The binder covered a surface of strands and adjoining loops on a DUF2283 domain-containing protein from Methanobrevibacter, where acidic side chains lay among hydrophobic ones. All structures and outcomes here were computed, and none was tested experimentally.

Target sequence: MSSGKPLIKNYDYECDALMLKYDGNYDYDYSLELSNDVIVDFDINGIPCAFEFLNASKLFGFDKSSLMNIKKINVSINVTSKLIELSTLIVVLVHNKSVSNRLRNSLANNVNLPELNLAFV

The starting design, an 88-residue minibinder, was the first reference: NEEEEEKLFRRFWFKLYEIGKEYKDLISDDADEDDIEAFKDEIEDVLDEATEILGEDAADALLDRLYKVYKHSPKTSSKFLEVLEALR

Co-folded model of the target and the binder:
Amino acid sequence: MSSGKPLIKNYDYECDALMLKYDGNYDYDYSLELSNDVIVDFDINGIPCAFEFLNASKLFGFDKSSLMNIKKINVSINVTSKLIELSTLIVVLVHNKSVSNRLRNSLANNVNLPELNLAFV
Amino acid sequence: NEEEEEKLFRRFWFKLYEIGKEYKDLISDDADEDDIEAFKDEIEDVLDEATEILGEDAADALLDRLYKVYKHSPKTSSKFLEVLEALR
Repeated sequence: MSSGKPLIKNYDYECDALMLKYDGNYDYDYSLELSNDVIVDFDINGIPCAFEFLNASKLFGFDKSSLMNIKKINVSINVTSKLIELSTLIVVLVHNKSVSNRLRNSLANNVNLPELNLAFV
Repeated sequence: NEEEEEKLFRRFWFKLYEIGKEYKDLISDDADEDDIEAFKDEIEDVLDEATEILGEDAADALLDRLYKVYKHSPKTSSKFLEVLEALR
């Protein structure tokens, strides 16, 4: 079973920014701010290709040091005619124990994005 | 090198995004002229530094991204976008 499109993960400790992008080629076209500190990039075909989380420790409720030790990330994005929904699961290691949180963000679809349902891992 | 330039670009982007967050509610269609000027000055200061360190193409890309992020946001006033567009 396919689990999703591959991600490159980068956490910048000094900026507290988590950046996830498709681990392949894409032609960036534009960005949407889904909510404060949560930005999705789209390619020229309207396909999501990157996800930025600014102030990531605050968003996910983890210490910055924990975000240096990400075990797993799953991103799910669902676009309908009325709504853009993002769900981001992060699993980190804290003293060799897995701790997780899921962040959900949504925005009304006022930009005529194509309908889609994609997962990234 | 290219990795260091990518880090610097990202940090300039973060500075610009934080300024945008600071001002987006303040820069309404009836915003105070002094607040508009302060917003422009803060953005210009970051873009000037980015130009000096990374070059004008990088600064143009940063501003373009900032504009695109806010242009598609439903909370952003016409005045806020007008100010960003004037800097482009």

Round 1 paired Y17N with H72S, and the call was a steep fall in predicted binding. In the binder's first helix, Y17 had hydrogen-bonded to the target's E33 and D37 backbone and packed against I39 and L54, while H72, in a loop, had rested on target L32 and V111. The variant could not be placed reliably on the target, and neither mutation could be blamed individually.

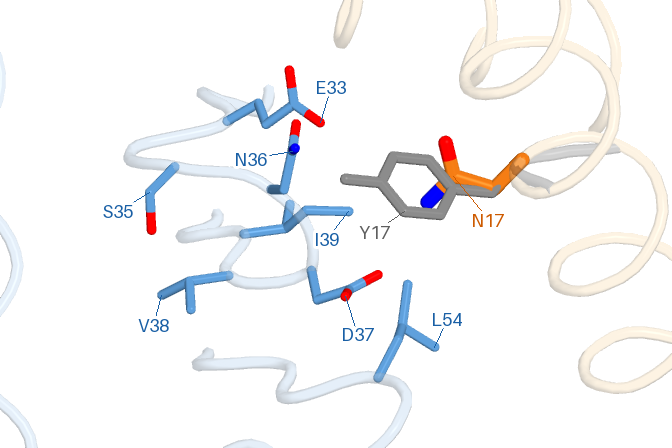
Y17N laid onto the earlier pose near target E33, D37, I39 and L54, with the old side chain gray, the new one orange and target residues blue. Throughout, dashed lines are the polar contacts of just the one model drawn; only those that persist from model to model count as bonds in the text.

Round 2 tried E18Y, and the variant was predicted to bind better. The first-helix glutamate had sat near a like charge, target D37. Tyrosine removed that repulsion, packed on target C15 and L54, and hydrogen-bonded to the backbone of C15, D16 and N55. These gains apparently outweighed a few contacts lost elsewhere, and the variant became the reference.

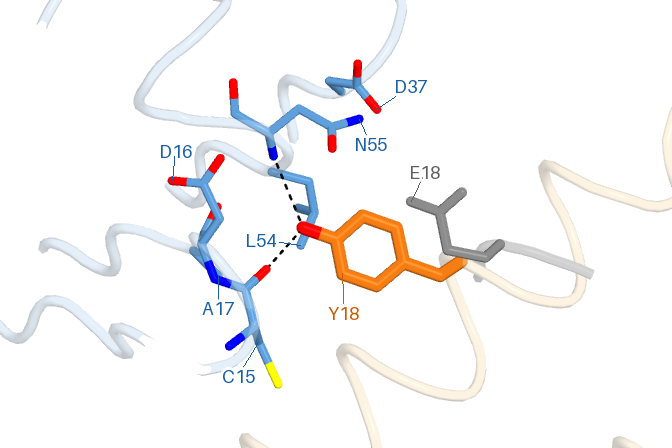
E18Y among target C15, D16, D37, L54 and N55.

Round 3 combined E6R and R11A, for a predicted loss of affinity. Both first-helix positions gave up salt bridges, E6 with target K21 and R11 with target D12 and E14. The new arginine found no lasting partner and the alanine only grazed target C15, so either could have contributed.

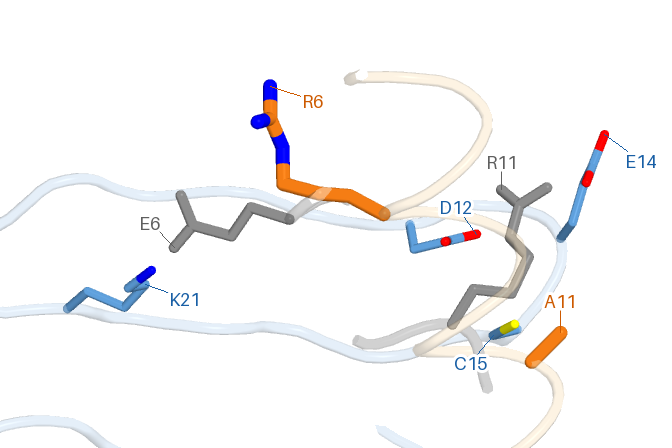
R11A and E6R near target D12, E14, C15 and K21.

With Y18R in round 4, modelled binding weakened. Arginine kept the hydrogen bond to the target's C15 backbone, but lost those to D16 and N55 and the packing on C15 and L54. A positive charge seemed a poor substitute for a ring with a well-placed hydroxyl, even on this acidic surface.

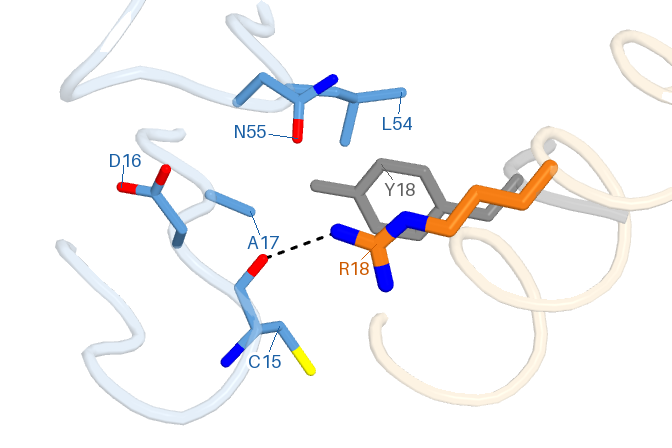
Y18R beside target C15, D16, L54 and N55.

Round 5 evaluated R11S, which hurt predicted binding. Serine, short and uncharged, only brushed target D12 and C15, and the salt bridges to D12 and E14 disappeared. Because this mutation came alone, it showed that losing R11 was enough to set the design back.

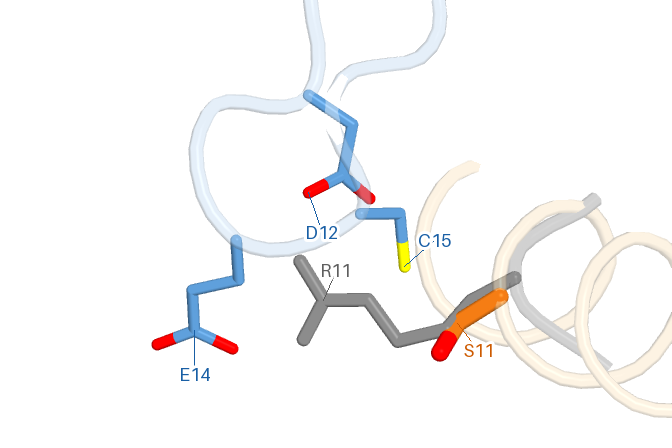
R11S facing target D12, E14 and C15.

In round 6, the R65K form performed better than the reference in the prediction. From the binder's third helix, lysine kept both salt bridges to target D41 and E52 while giving up packing on Y28. Elsewhere, binder R10 gained contact with target N10, and binder F14 with target D12. The smaller charged group may have let the binder settle differently, though the contacts offered no clear explanation. K65 joined Y18 in the reference.

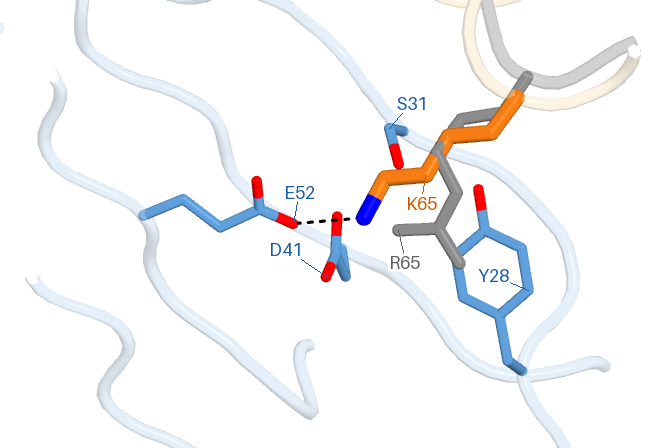
R65K with target Y28, D41 and E52.

For K24R in round 7, the computed call was flat. The first-helix lysine had scarcely reached target E33, whereas arginine formed a salt bridge with it. An added ion pair must repay the cost of shedding water, which may be why this one earned nothing. The reference kept K24.

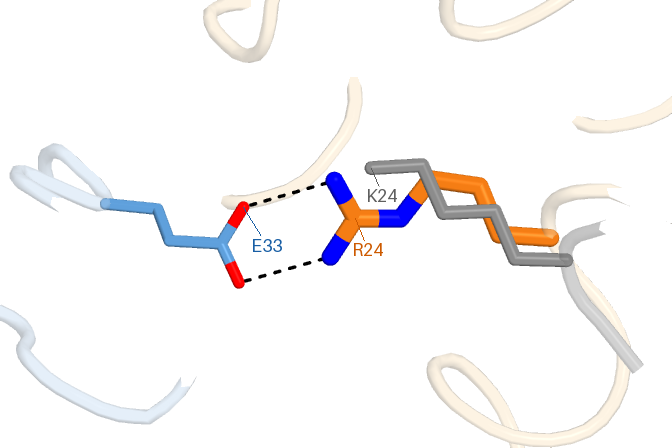
K24R next to target E33.

Round 8 introduced R10Y and Y17L, and the variant was expected to bind about the same. In the first helix, Y10 lost arginine's hydrogen bond to target N10 and packed on target M19 and K21. L17 lost tyrosine's hydrogen bonds but still covered target I39 and L54. Hydrophobic packing might therefore have been the main job of position 17, although one mutation could have offset the other. Neither was kept.

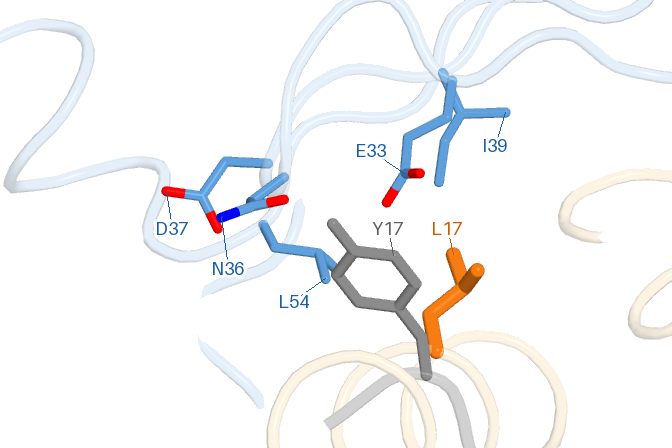
Y17L near target E33, D37, I39 and L54.

Round 9 made K65M, and the predicted outcome was a large loss of affinity. Methionine packed on target Y28 but could not form lysine's salt bridges with D41 and E52. Since the two side chains are similar in length, the missing charge was the likely cause.

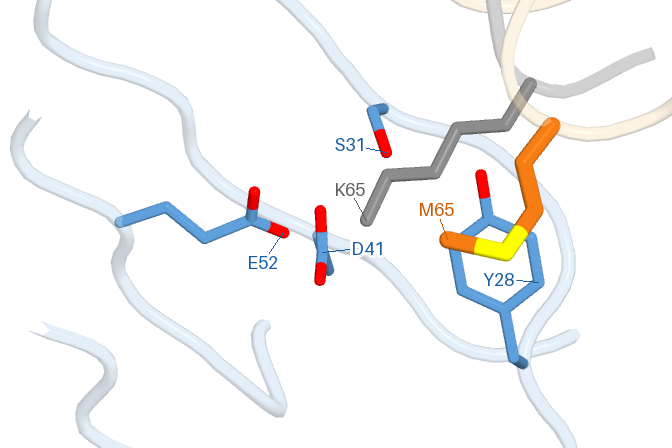
K65M beside target Y28, D41 and E52.

With Y18L in round 10, predicted binding declined. Leucine made no persistent contact with the target, forfeiting the backbone hydrogen bonds and the packing on C15 and L54. Hydrophobicity alone did not appear sufficient without tyrosine's reach and hydroxyl.

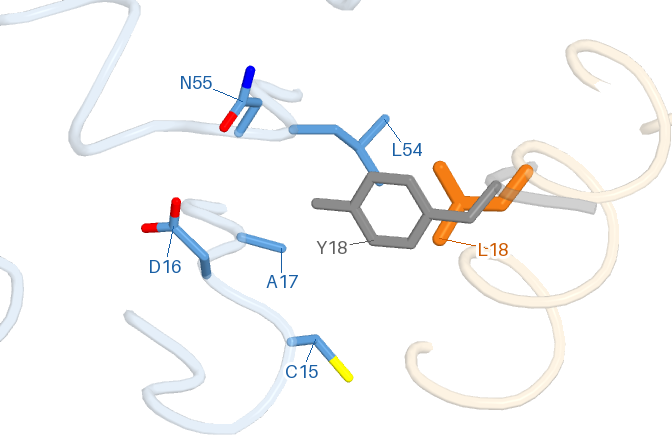
Y18L near target C15, D16, L54 and N55.

Round 11 assessed F14Y with Y18M, which together harmed modelled binding. In the first helix, Y14 retained phenylalanine's packing on target C15, A17 and L54 but lost D12. M18 touched only target L54 and made no backbone hydrogen bonds. The result matched the other replacements of Y18, leaving the effect of F14Y itself unresolved.

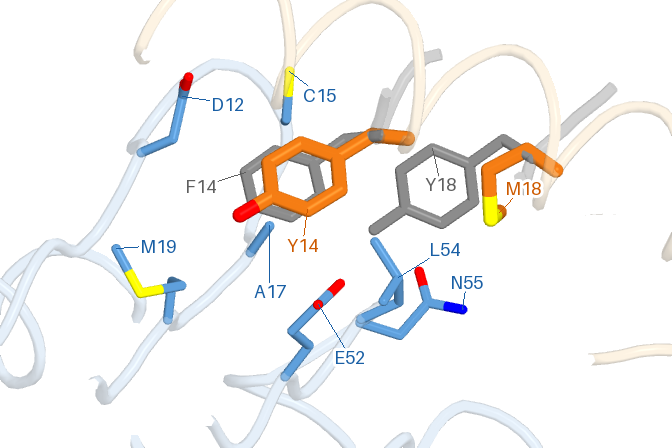
F14Y and Y18M among target D12, C15, A17, L54 and N55.

In round 12, the K65Y form was predicted to perform far worse than the reference. Tyrosine packed on target Y28, D41 and E52 and even hydrogen-bonded to both acids. As with methionine, though, the salt bridges were gone, suggesting that two neighboring carboxylates needed a countercharge that neutral contacts could not supply.

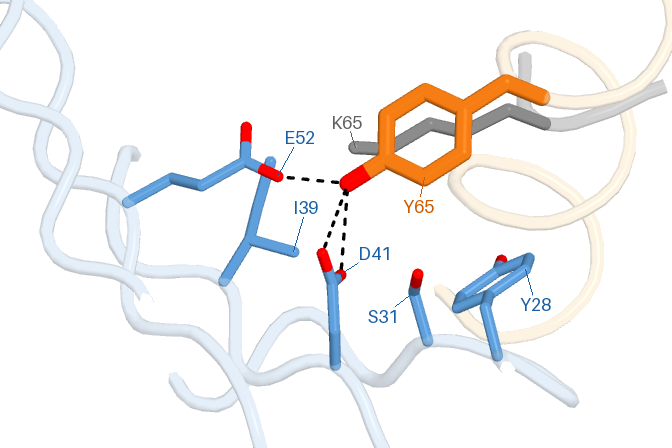
K65Y against target Y28, D41 and E52.

Round 13 brought W13Q and K75R, and the call on predicted binding was up. In the first helix, glutamine preserved tryptophan's hydrogen bond to target E52 with less bulk, and binder Y17 gained its own bond to that acid. In the binder's loop, R75 lightly touched target N36 and L107, where lysine had held no stable contact. A better fit around E52 was plausible, but neither mutation was tested alone. Both entered the reference.

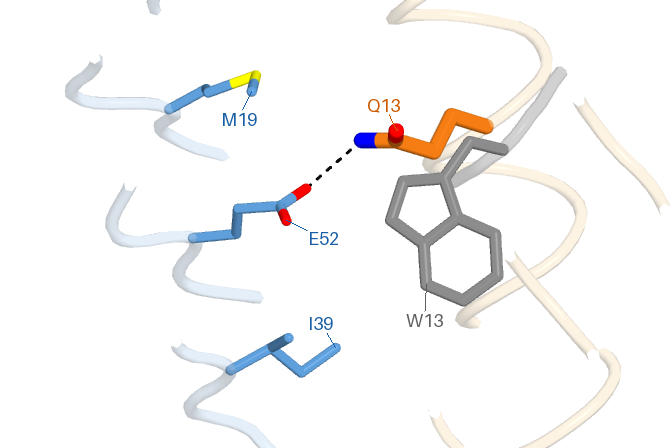
W13Q near target M19, I39 and E52.

Round 14 joined E6Y to R10M, and the variant bound about the same in the model. Y6 traded a salt bridge with target K21 for packing against it. M10 kept arginine's contact with target M19 while removing a positive charge near that same lysine. Loss and relief may have cancelled, and the reference stood.

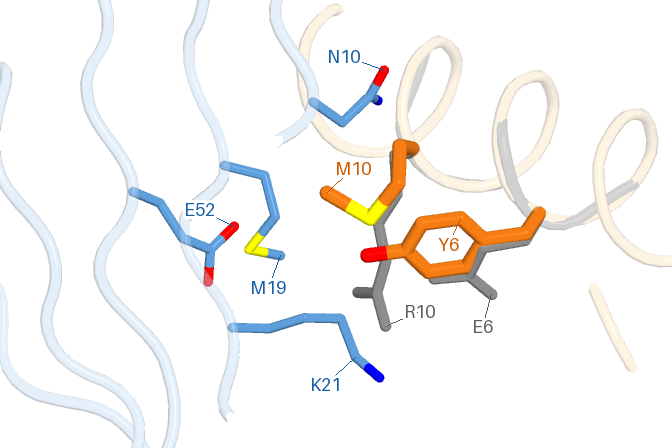
R10M and E6Y beside target M19 and K21.

Round 15 coupled R10Q with F14T, giving a predicted drop in affinity. Q10 stayed on target M19 and added a hydrogen bond to N10. T14 still touched target C15 and A17 but lost the ring's contacts with D12 and M19. That shrunken footprint was the likelier cause, though the pairing left it unproven.

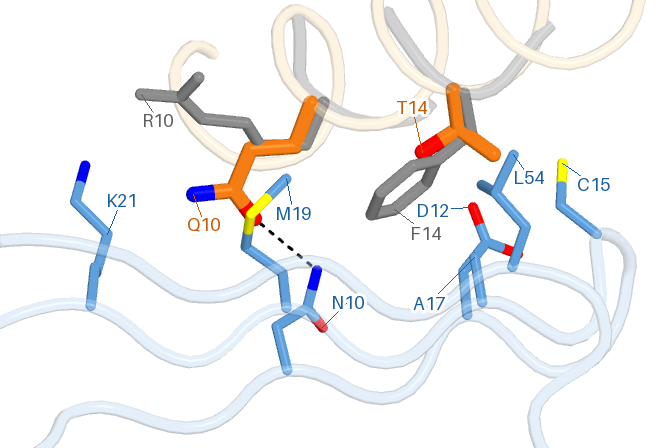
F14T and R10Q among target N10, D12, C15, A17 and M19.

With K24R on the updated reference in round 16, predicted binding held steady. Lysine by then already formed a salt bridge with target E33 and a hydrogen bond with N36. Arginine merely reproduced both, so K24 stayed.

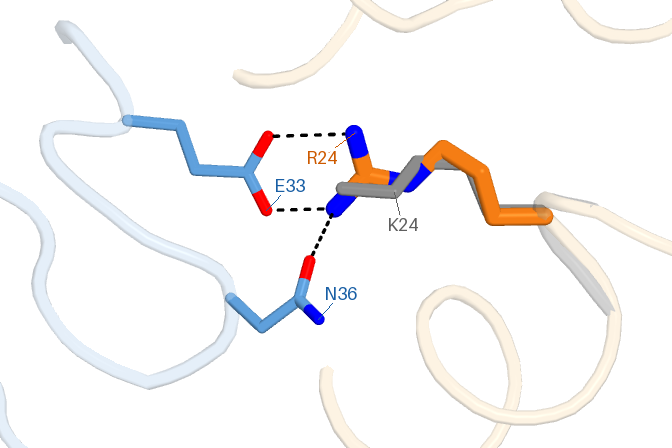
K24R with target E33 and N36.

Round 17 examined F14L, which badly hurt predicted binding. Phenylalanine had spanned target D12, C15, A17 and M19, and with leucine no dependable binding arrangement emerged. Although the new contacts could not be read, this single mutation suggested that the broad, flat ring helped seat the first helix.

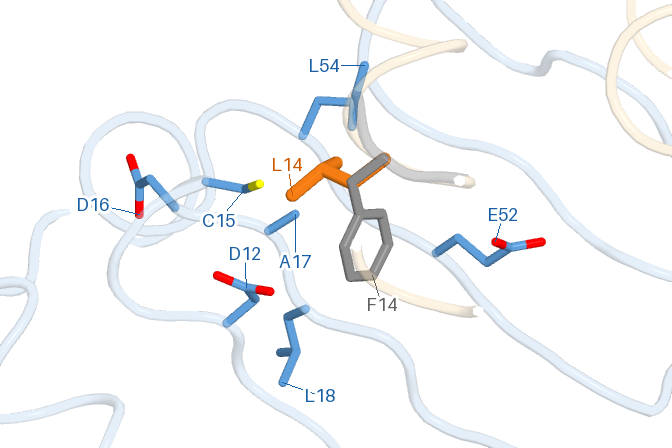
F14L laid onto the earlier pose near target D12, C15, A17 and L54.

The best design was the reference from round 13, carrying W13Q, E18Y, R65K and K75R. Its interface was modelled with confidence, and it was predicted to bind far better than the start.

Final sequence: NEEEEEKLFRRFQFKLYYIGKEYKDLISDDADEDDIEAFKDEIEDVLDEATEILGEDAADALLDKLYKVYKHSPRTSSKFLEVLEALR

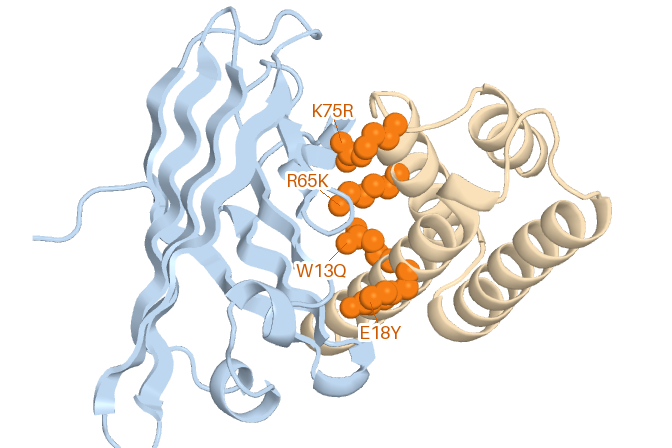
The final complex, with the target pale blue, the binder pale orange and side chains that differ from the start as orange spheres.

On this target, the predictions favored two aromatic anchors in the binder's first helix: phenylalanine at 14, spread over target C15, A17 and M19, and tyrosine at 18, packing on target C15 and L54 while hydrogen-bonding to the nearby backbone. They also favored positive charges facing paired acids, with arginine at 11 for target D12 and E14, and lysine, ahead of arginine, at 65 for target D41 and E52.

Around those anchors, the better models kept a hydrophobic side chain at binder position 17 over target I39 and L54, and a hydrogen-bond donor at 13 for target E52. Glutamine served there, though its gain was shared with R75. Position 24 accepted lysine or arginine, and positions 6 and 10 tolerated some paired changes. The predictions argued against an acid at 18 beside target D37, replacing the ring at 14 or 18 with a nonaromatic side chain, and above all shrinking F14 or removing the charge at 65, even in exchange for more packing.